# Editing a minibinder against a Cro/CI family regulator

The target was a Cro/CI family transcriptional regulator from Enterobacteriaceae, or possibly one domain of it.

Target sequence: MNIAQHLAATLKTLRQQRGWSLSRLAEETGVSKAMLGQIERNESSPTVATLWKIATGLNVPFSAFIVRTPAPRPPRLIRSSRRWW

The starting minibinder, 94 residues long: SISKYLKELLKLLEKGKLSEKDLRKIGKVVIKILKSSGYEKQEKEVKKLLKKDPKKVLKAVAKNADFFIRSGSKDVKEAVYMIIYVVEKLAENQ

Modelled complex:
Amino acid sequence: MNIAQHLAATLKTLRQQRGWSLSRLAEETGVSKAMLGQIERNESSPTVATLWKIATGLNVPFSAFIVRTPAPRPPRLIRSSRRWW
Amino acid sequence: SISKYLKELLKLLEKGKLSEKDLRKIGKVVIKILKSSGYEKQEKEVKKLLKKDPKKVLKAVAKNADFFIRSGSKDVKEAVYMIIYVVEKLAENQ
Repeated sequence: MNIAQHLAATLKTLRQQRGWSLSRLAEETGVSKAMLGQIERNESSPTVATLWKIATGLNVPFSAFIVRTPAPRPPRLIRSSRRWW
Repeated sequence: SISKYLKELLKLLEKGKLSEKDLRKIGKVVIKILKSSGYEKQEKEVKKLLKKDPKKVLKAVAKNADFFIRSGSKDVKEAVYMIIYVVEKLAENQ
């Protein structure tokens, strides 16, 4: 599941868990109802700033929209230039 | 001081398309975040990378995110997650 699909599903889940309409979500986040609907339907990809507003209005960390179900990342399948550690 | 760099990073990452000029500005802010957070080795590596190929700076941070997330402050983690989002979003448009 790509980042856009994960973002859409996560936004819908967080809104529904709170019992919020899209109108209520718009009020809490300062993001237009139209934009939020588009995001939930995976029809629009928000900017970082828009996503930040959404996270703030939902009172969740930004990472809630980024961190997915832990699937093993294969970063070591190729010799990595991760000399950073 | 790191929160002002985080705000600056957010503003620069807001664009839907990032020119090479934008990527150079972003790289300089990343360097400031690393320096102010005590990541001196990583600061030097990003400086080298920025001179060579600014497009790779964001990808390098994203590829090494586990280190920063494990060791970093809240603001460092938030910067890293913003960068992950941008890198993944750009990859989807290719």

The site centered on hydrophobic side chains from the target's helices, including I3, V48, L51, W52, F62 and I66. Loops added a backbone hydrogen-bonding partner at P46 and two terminal tryptophans, W84 and W85. The starting binder met the hydrophobic patch with helices 1 and 5, and the tryptophan pair with helices 3 and 4.

All structures and binding outcomes here are predictions, with no experimental measurements behind them. Each step edited the best design so far, called the reference, and only improvements were carried forward.

Step 1. I84E, Y85F and V86A altered helix 5. I84 had rested on target I66, V86 had grazed V48, and Y85 had nestled in the hydrophobic patch while hydrogen-bonding to the P46 backbone. Predicted affinity diminished versus the reference. No reliable pose emerged. Removing the tyrosine hydroxyl or putting charge against I66 could have hurt, but the edits were not separated.

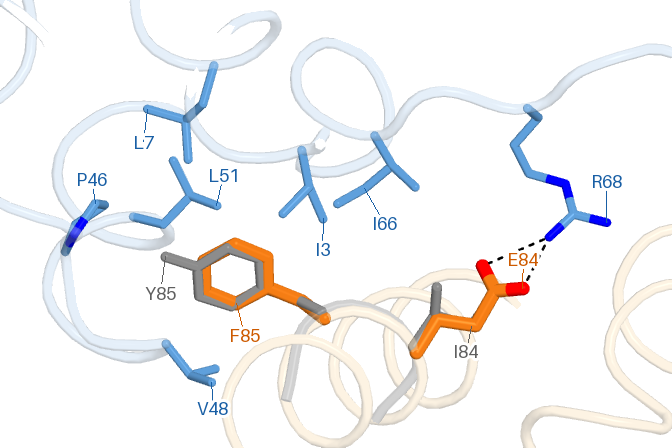
Y85F and I84E (old side chains gray, new ones orange) beside target I3, L7, P46, V48, L51, I66 and R68 (blue). Each close-up shows one of several predicted models, with close polar atoms joined by dashes; only those that persist from model to model count as bonds in the text.

Step 2. E45K, K63R and F67Y changed helices 3 and 4, where E45 had touched target W84, F67 had touched W85, and K63 had lacked a steady partner. The edits were expected to leave the complex about as strong. K45 hydrogen-bonded to the W84 backbone, and binder N64 and F68 reached W85, while Y67 lost contact. Gains and losses may have canceled.

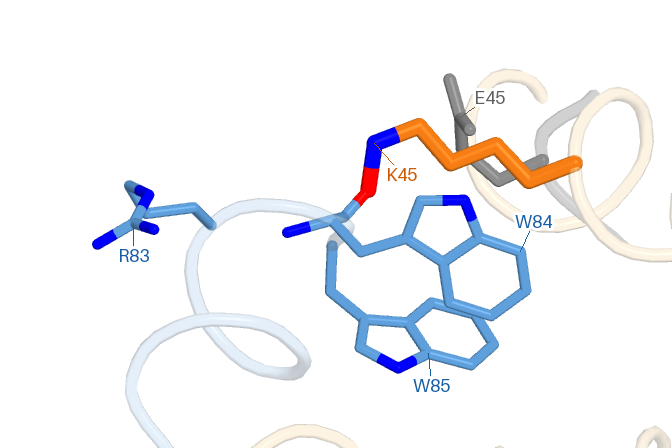
E45K beside target R83, W84 and W85.

Step 3. L6K in helix 1 and E78F in helix 5 both bordered target W52, which L6 had brushed and E78 had lain against. The variant was predicted to bind far less avidly than the reference. It could not be placed confidently, so crowding by phenylalanine and a poorly accommodated lysine charge remained conjectures.

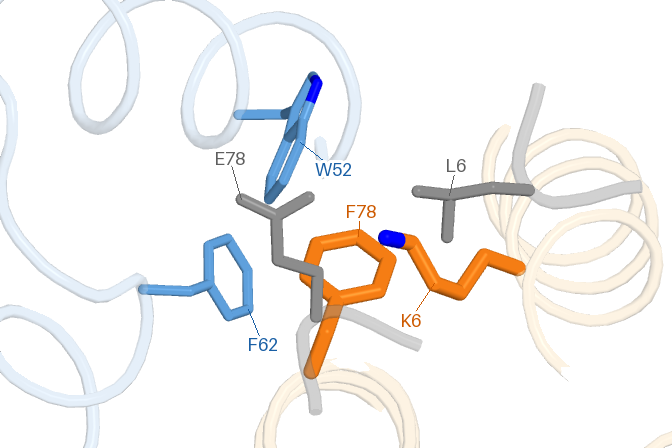
E78F and L6K near target W52 and F62.

Step 4. E92Y replaced a helix 5 glutamate that had touched target N2 and hydrogen-bonded to the backbone of I3 and A4. Computed affinity was roughly retained. The tyrosine hydrogen-bonded to N2 instead, perhaps a fair exchange.

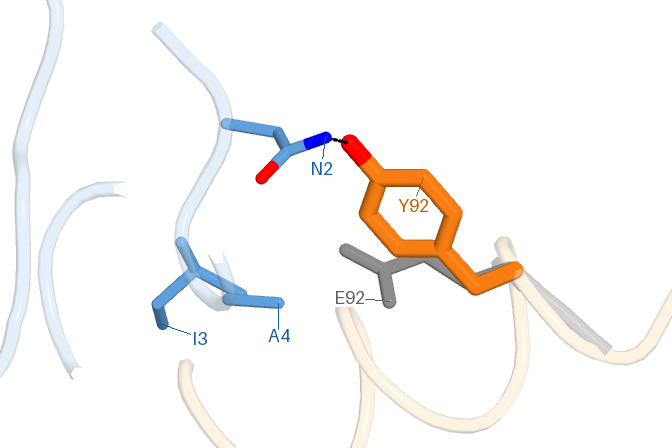
E92Y beside target N2, I3 and A4.

Step 5. E40K changed a helix 3 residue with no steady target contact, and E92Q revisited the glutamate bonded to the target's backbone. The pair was expected to leave binding essentially unchanged. Q92 only grazed N2 and I3, suggesting that those hydrogen bonds were dispensable here.

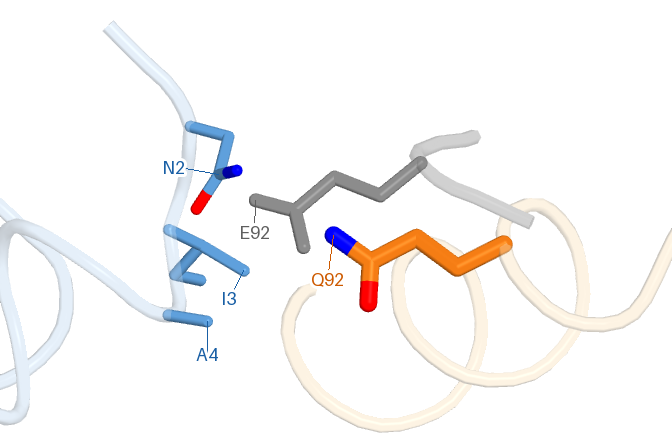
E92Q with target N2, I3 and A4.

Step 6. A60S and N64W replaced helix 4 residues lying against target W84. E88T, in helix 5, replaced one that had touched I3 and formed a salt bridge with R68. This binder was predicted to bind much less avidly, and gave no dependable pose. The bulky new tryptophan may have crowded W84, though any of the edits could have contributed.

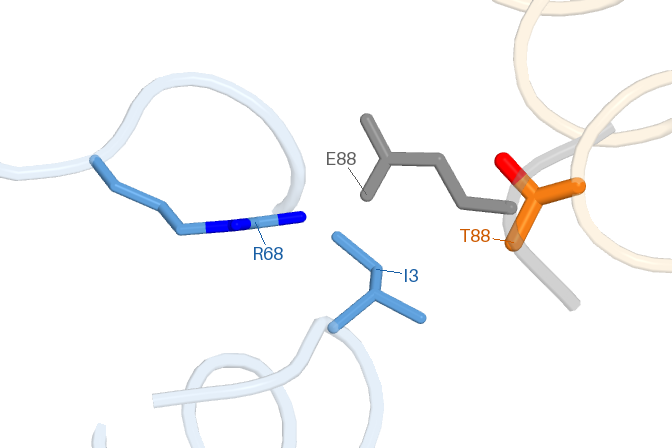
E88T near target I3 and R68, with the variant laid onto the earlier pose.

Step 7. L10I reshaped a helix 1 side chain touching target V48, A49 and W52, while A60K lengthened one touching W84. Predicted affinity improved, and both edits entered the reference. I10 kept the same partners, and K60 reached both W84 and W85. Lysine can lay its long chain and positive charge against aromatic rings, a plausible benefit, although its effect was not separated from that of L10I.

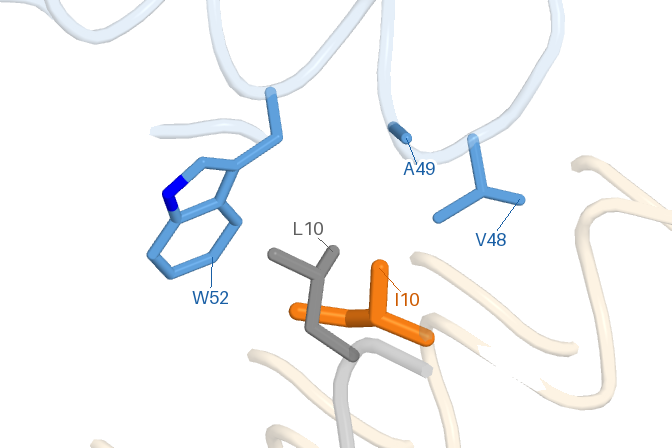
L10I beside target V48, A49 and W52.

Step 8. F67W, Y81E and E92Q came together. F67 had contacted target W84; Y81, in helix 5, had covered F62, S63, I66 and V67; and E92 had bonded to I3 and A4. The edits were expected to weaken the complex greatly. W67 gained a hydrogen bond to the W84 backbone, but E81 kept only F62 and S63, Q92 lost its hydrogen bonds, and binder E88 lost its salt bridge. Since E92Q had been tolerated earlier, trading Y81's ring for a charge beside hydrophobic residues seemed a likelier cause.

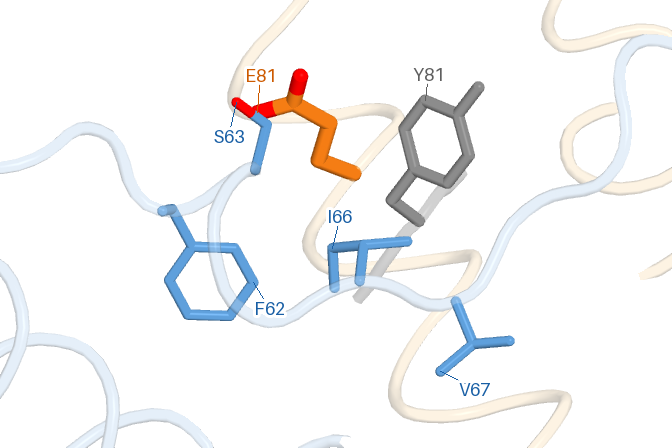
Y81E with target F62, S63, I66 and V67.

Step 9. V29T, E78N and E88R were combined. V29, in helix 2, had no steady target partner, E78 had touched W52, and E88 had met I3 and paired with R68. The binder was predicted to bind more avidly and became the reference. T29 stayed off the interface, N78 kept W52, and R88 kept I3 without the salt bridge. These contacts did not explain the gain, but suggested that the bridge was unnecessary.

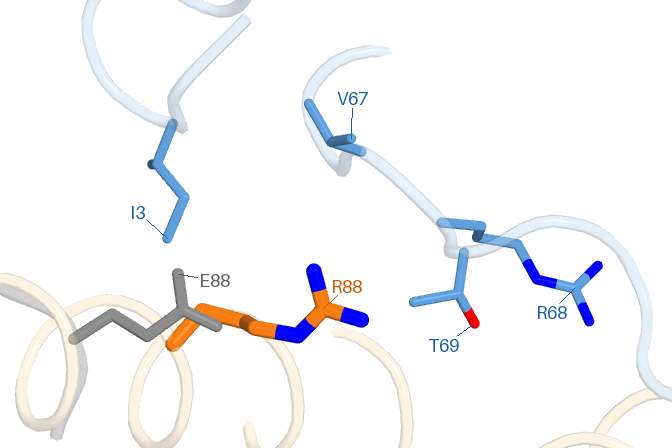
E88R near target I3, V67, R68 and T69.

Step 10. L6M replaced the leucine that had brushed target W52. Modelled affinity diminished versus the reference. M6 made no steady contact, and binder I10 also lost W52, so the branched leucine may have helped position helix 1.

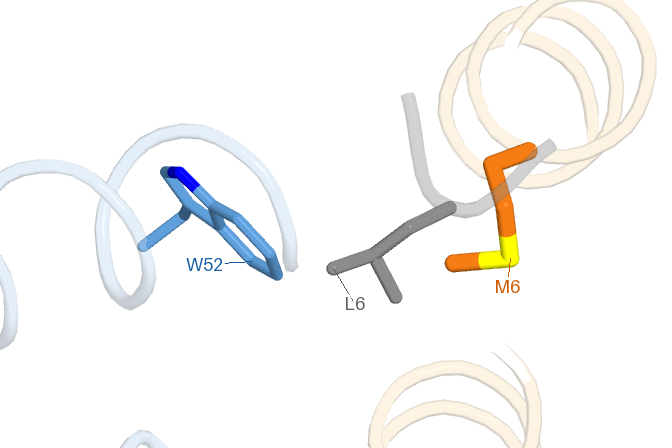
L6M near target W52.

Step 11. L13Y enlarged a helix 1 residue touching target V48, and K60I replaced the lysine against W84. Together they were expected to weaken the complex severely. Neither new residue held a contact, and the binder shifted, parting its I84 from target I66 and losing a hydrogen bond from its K89. Either edit might have unseated it.

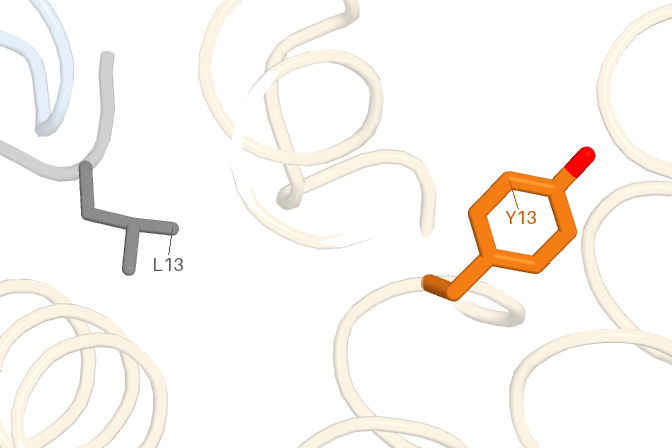
L13Y, with the old binder laid onto the new pose and no target residue close enough to draw.

Step 12. Q42E put a charge on a helix 3 residue that had touched target W85. The variant was predicted to bind about as avidly as the reference. E42 lay against W84 instead, perhaps an equivalent contact, while binder R70 came near the like-charged target R73.

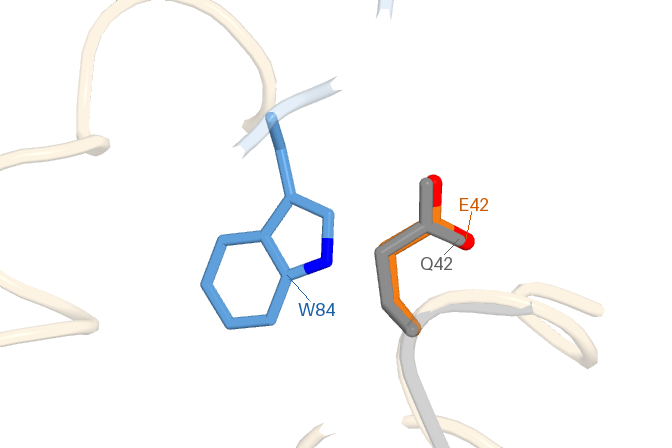
Q42E beside target W84, with the old binder laid onto the new pose.

Step 13. I33A shortened a helix 2 side chain with no steady target contact. Predicted affinity improved, and the edit joined the reference. A33 also stayed off the target, but the pose moved: binder D22 and K25 reached V48, with D22 hydrogen-bonding to its backbone, while I10 and L13 lost contacts. The smaller residue may have let the helices settle differently, bringing helix 2 into play.

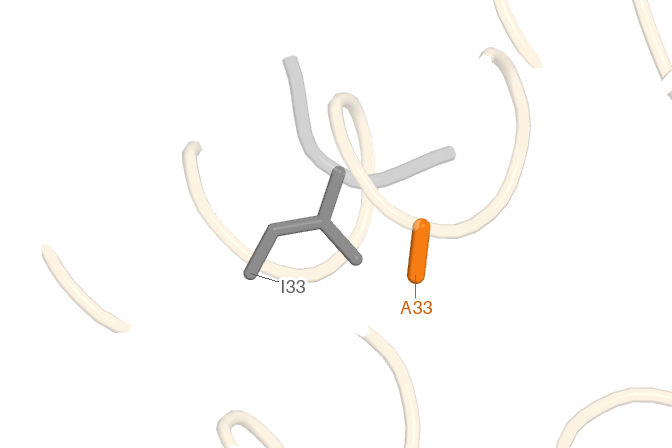
I33A, with the old binder laid onto the new pose and no target residue within drawing range.

Step 14. E45R, I69L and N78D spanned helices 3 to 5. E45 had grazed target W85, I69 had grazed P75, and N78 had rested on W52. The complex was expected to remain about as strong. R45 and L69 made no steady contacts, D78 only skimmed W52 and F62, and binder Q42 and N64 lost W84. Those contacts apparently contributed little.

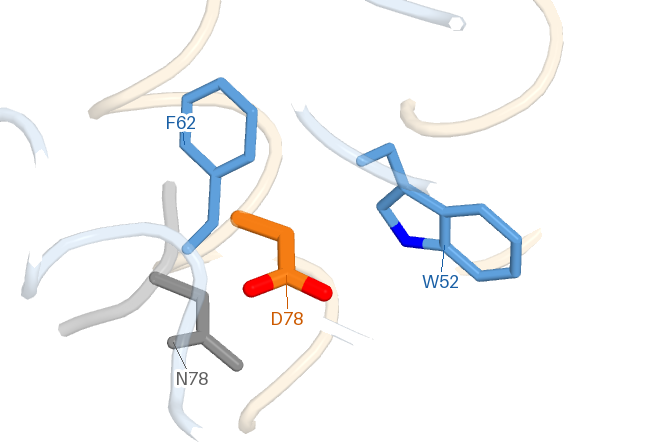
N78D beside target W52 and F62.

Step 15. F67Y added a hydroxyl to the ring against target W84, and K74Q changed a helix 5 residue without a steady partner. The binder was predicted to bind far less avidly. No trustworthy pose was available to explain why. F67Y had been tolerated in step 2, so either K74Q or the different surrounding sequence probably mattered.

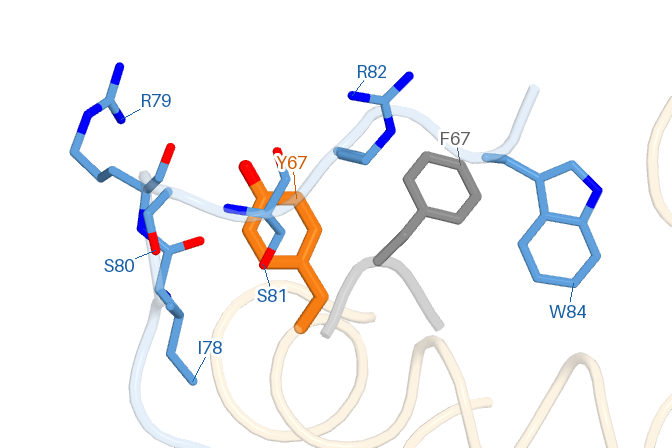
F67Y near target I78 through R82 and W84, with the variant laid onto the earlier pose.

Step 16. K89H replaced the helix 5 lysine that had touched target S45 and hydrogen-bonded to the P46 backbone. Computed affinity diminished sharply, and the binder's placement became uncertain. Histidine, shorter and usually uncharged, probably could not reproduce that bond.

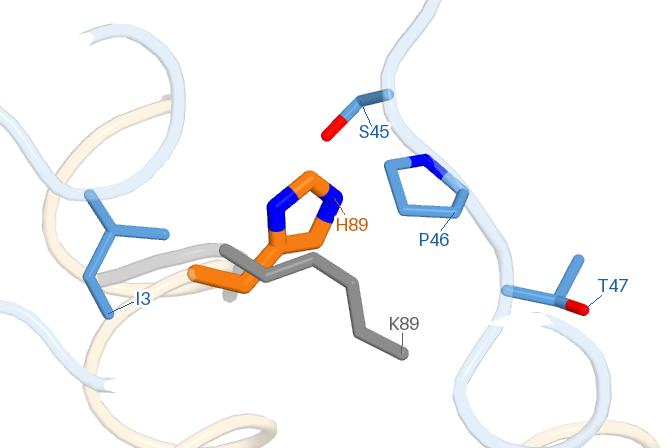
K89H with target I3, S45, P46 and T47.

Step 17. E45R, now alone, replaced the glutamate at the fringe of target W85. It was expected to leave binding much the same. R45 likewise only brushed W85, and binder Q42 lost W84. Charge at this peripheral position seemed to matter little.

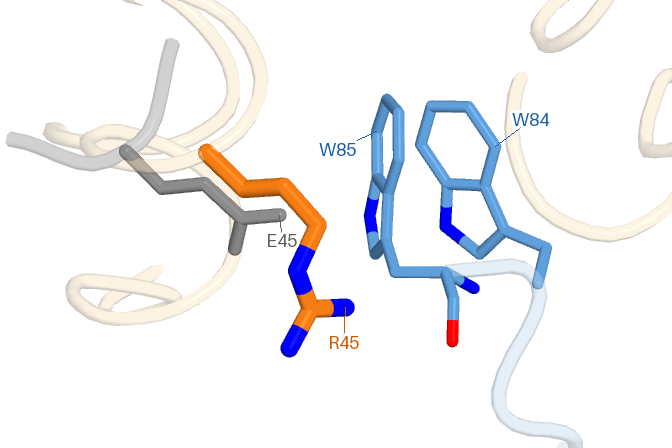
E45R near target W84 and W85.

Step 18. I69L and K89M changed the residue grazing target P75 and the lysine engaging S45 and P46. The variant was predicted to bind much less avidly than the reference. L69 had no steady contact, and M89 kept S45 but lost the hydrogen bond. The pose shifted, taking binder D22 and K25 off V48. Since I69L had been tolerated in step 14, the loss of lysine's amino group was the likelier cause, consistent with step 16.

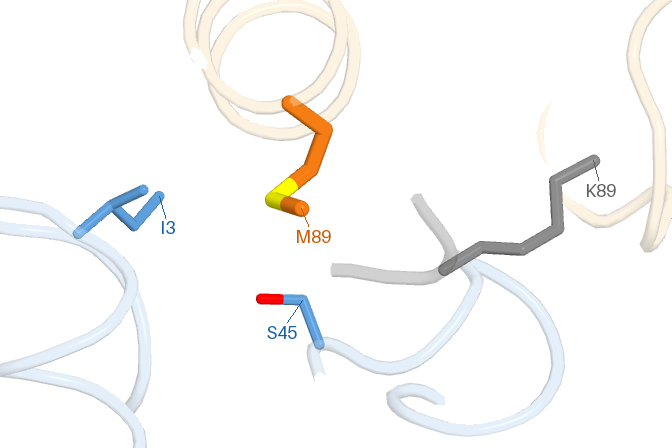
K89M near target I3 and S45, with the old binder laid onto the new pose.

The best design overall came from step 13 and carried L10I, V29T, I33A, A60K, E78N and E88R. It had a confidently modelled interface and was predicted to bind far better than the starting design.

Final sequence: SISKYLKELIKLLEKGKLSEKDLRKIGKTVIKALKSSGYEKQEKEVKKLLKKDPKKVLKKVAKNADFFIRSGSKDVKNAVYMIIYVVRKLAENQ

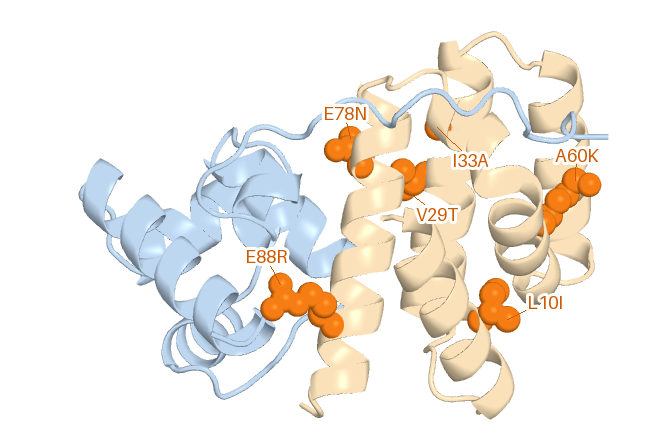
The final complex, with the target pale blue, the binder pale orange and side chains that differ from the start as orange spheres.

The predictions favored a binder whose helix 5 covered the target's hydrophobic patch with aromatic Y81 and Y85 and nonpolar M82 and I84, although none of these was edited alone. Y85 and K89 both hydrogen-bonded to the target's P46 backbone, and a long, positively charged donor at position 89 was the clearest preference. Around target W84 and W85, the best model used aromatic F67 and F68, polar Q42 and N64, and the long side chain of K60. A small residue at binder position 33 was also favored, apparently because it brought D22 and K25 onto target V48.

Binder positions 42, 45 and 92 tolerated varied side chains, and position 88 did not need an acid. The predictions argued against histidine or methionine at 89 and against replacing L6. More tentatively, because the edits came in groups, they disfavored acids at 81 and 84, facing the hydrophobic patch, and bulky aromatics at 13, 64 and 78.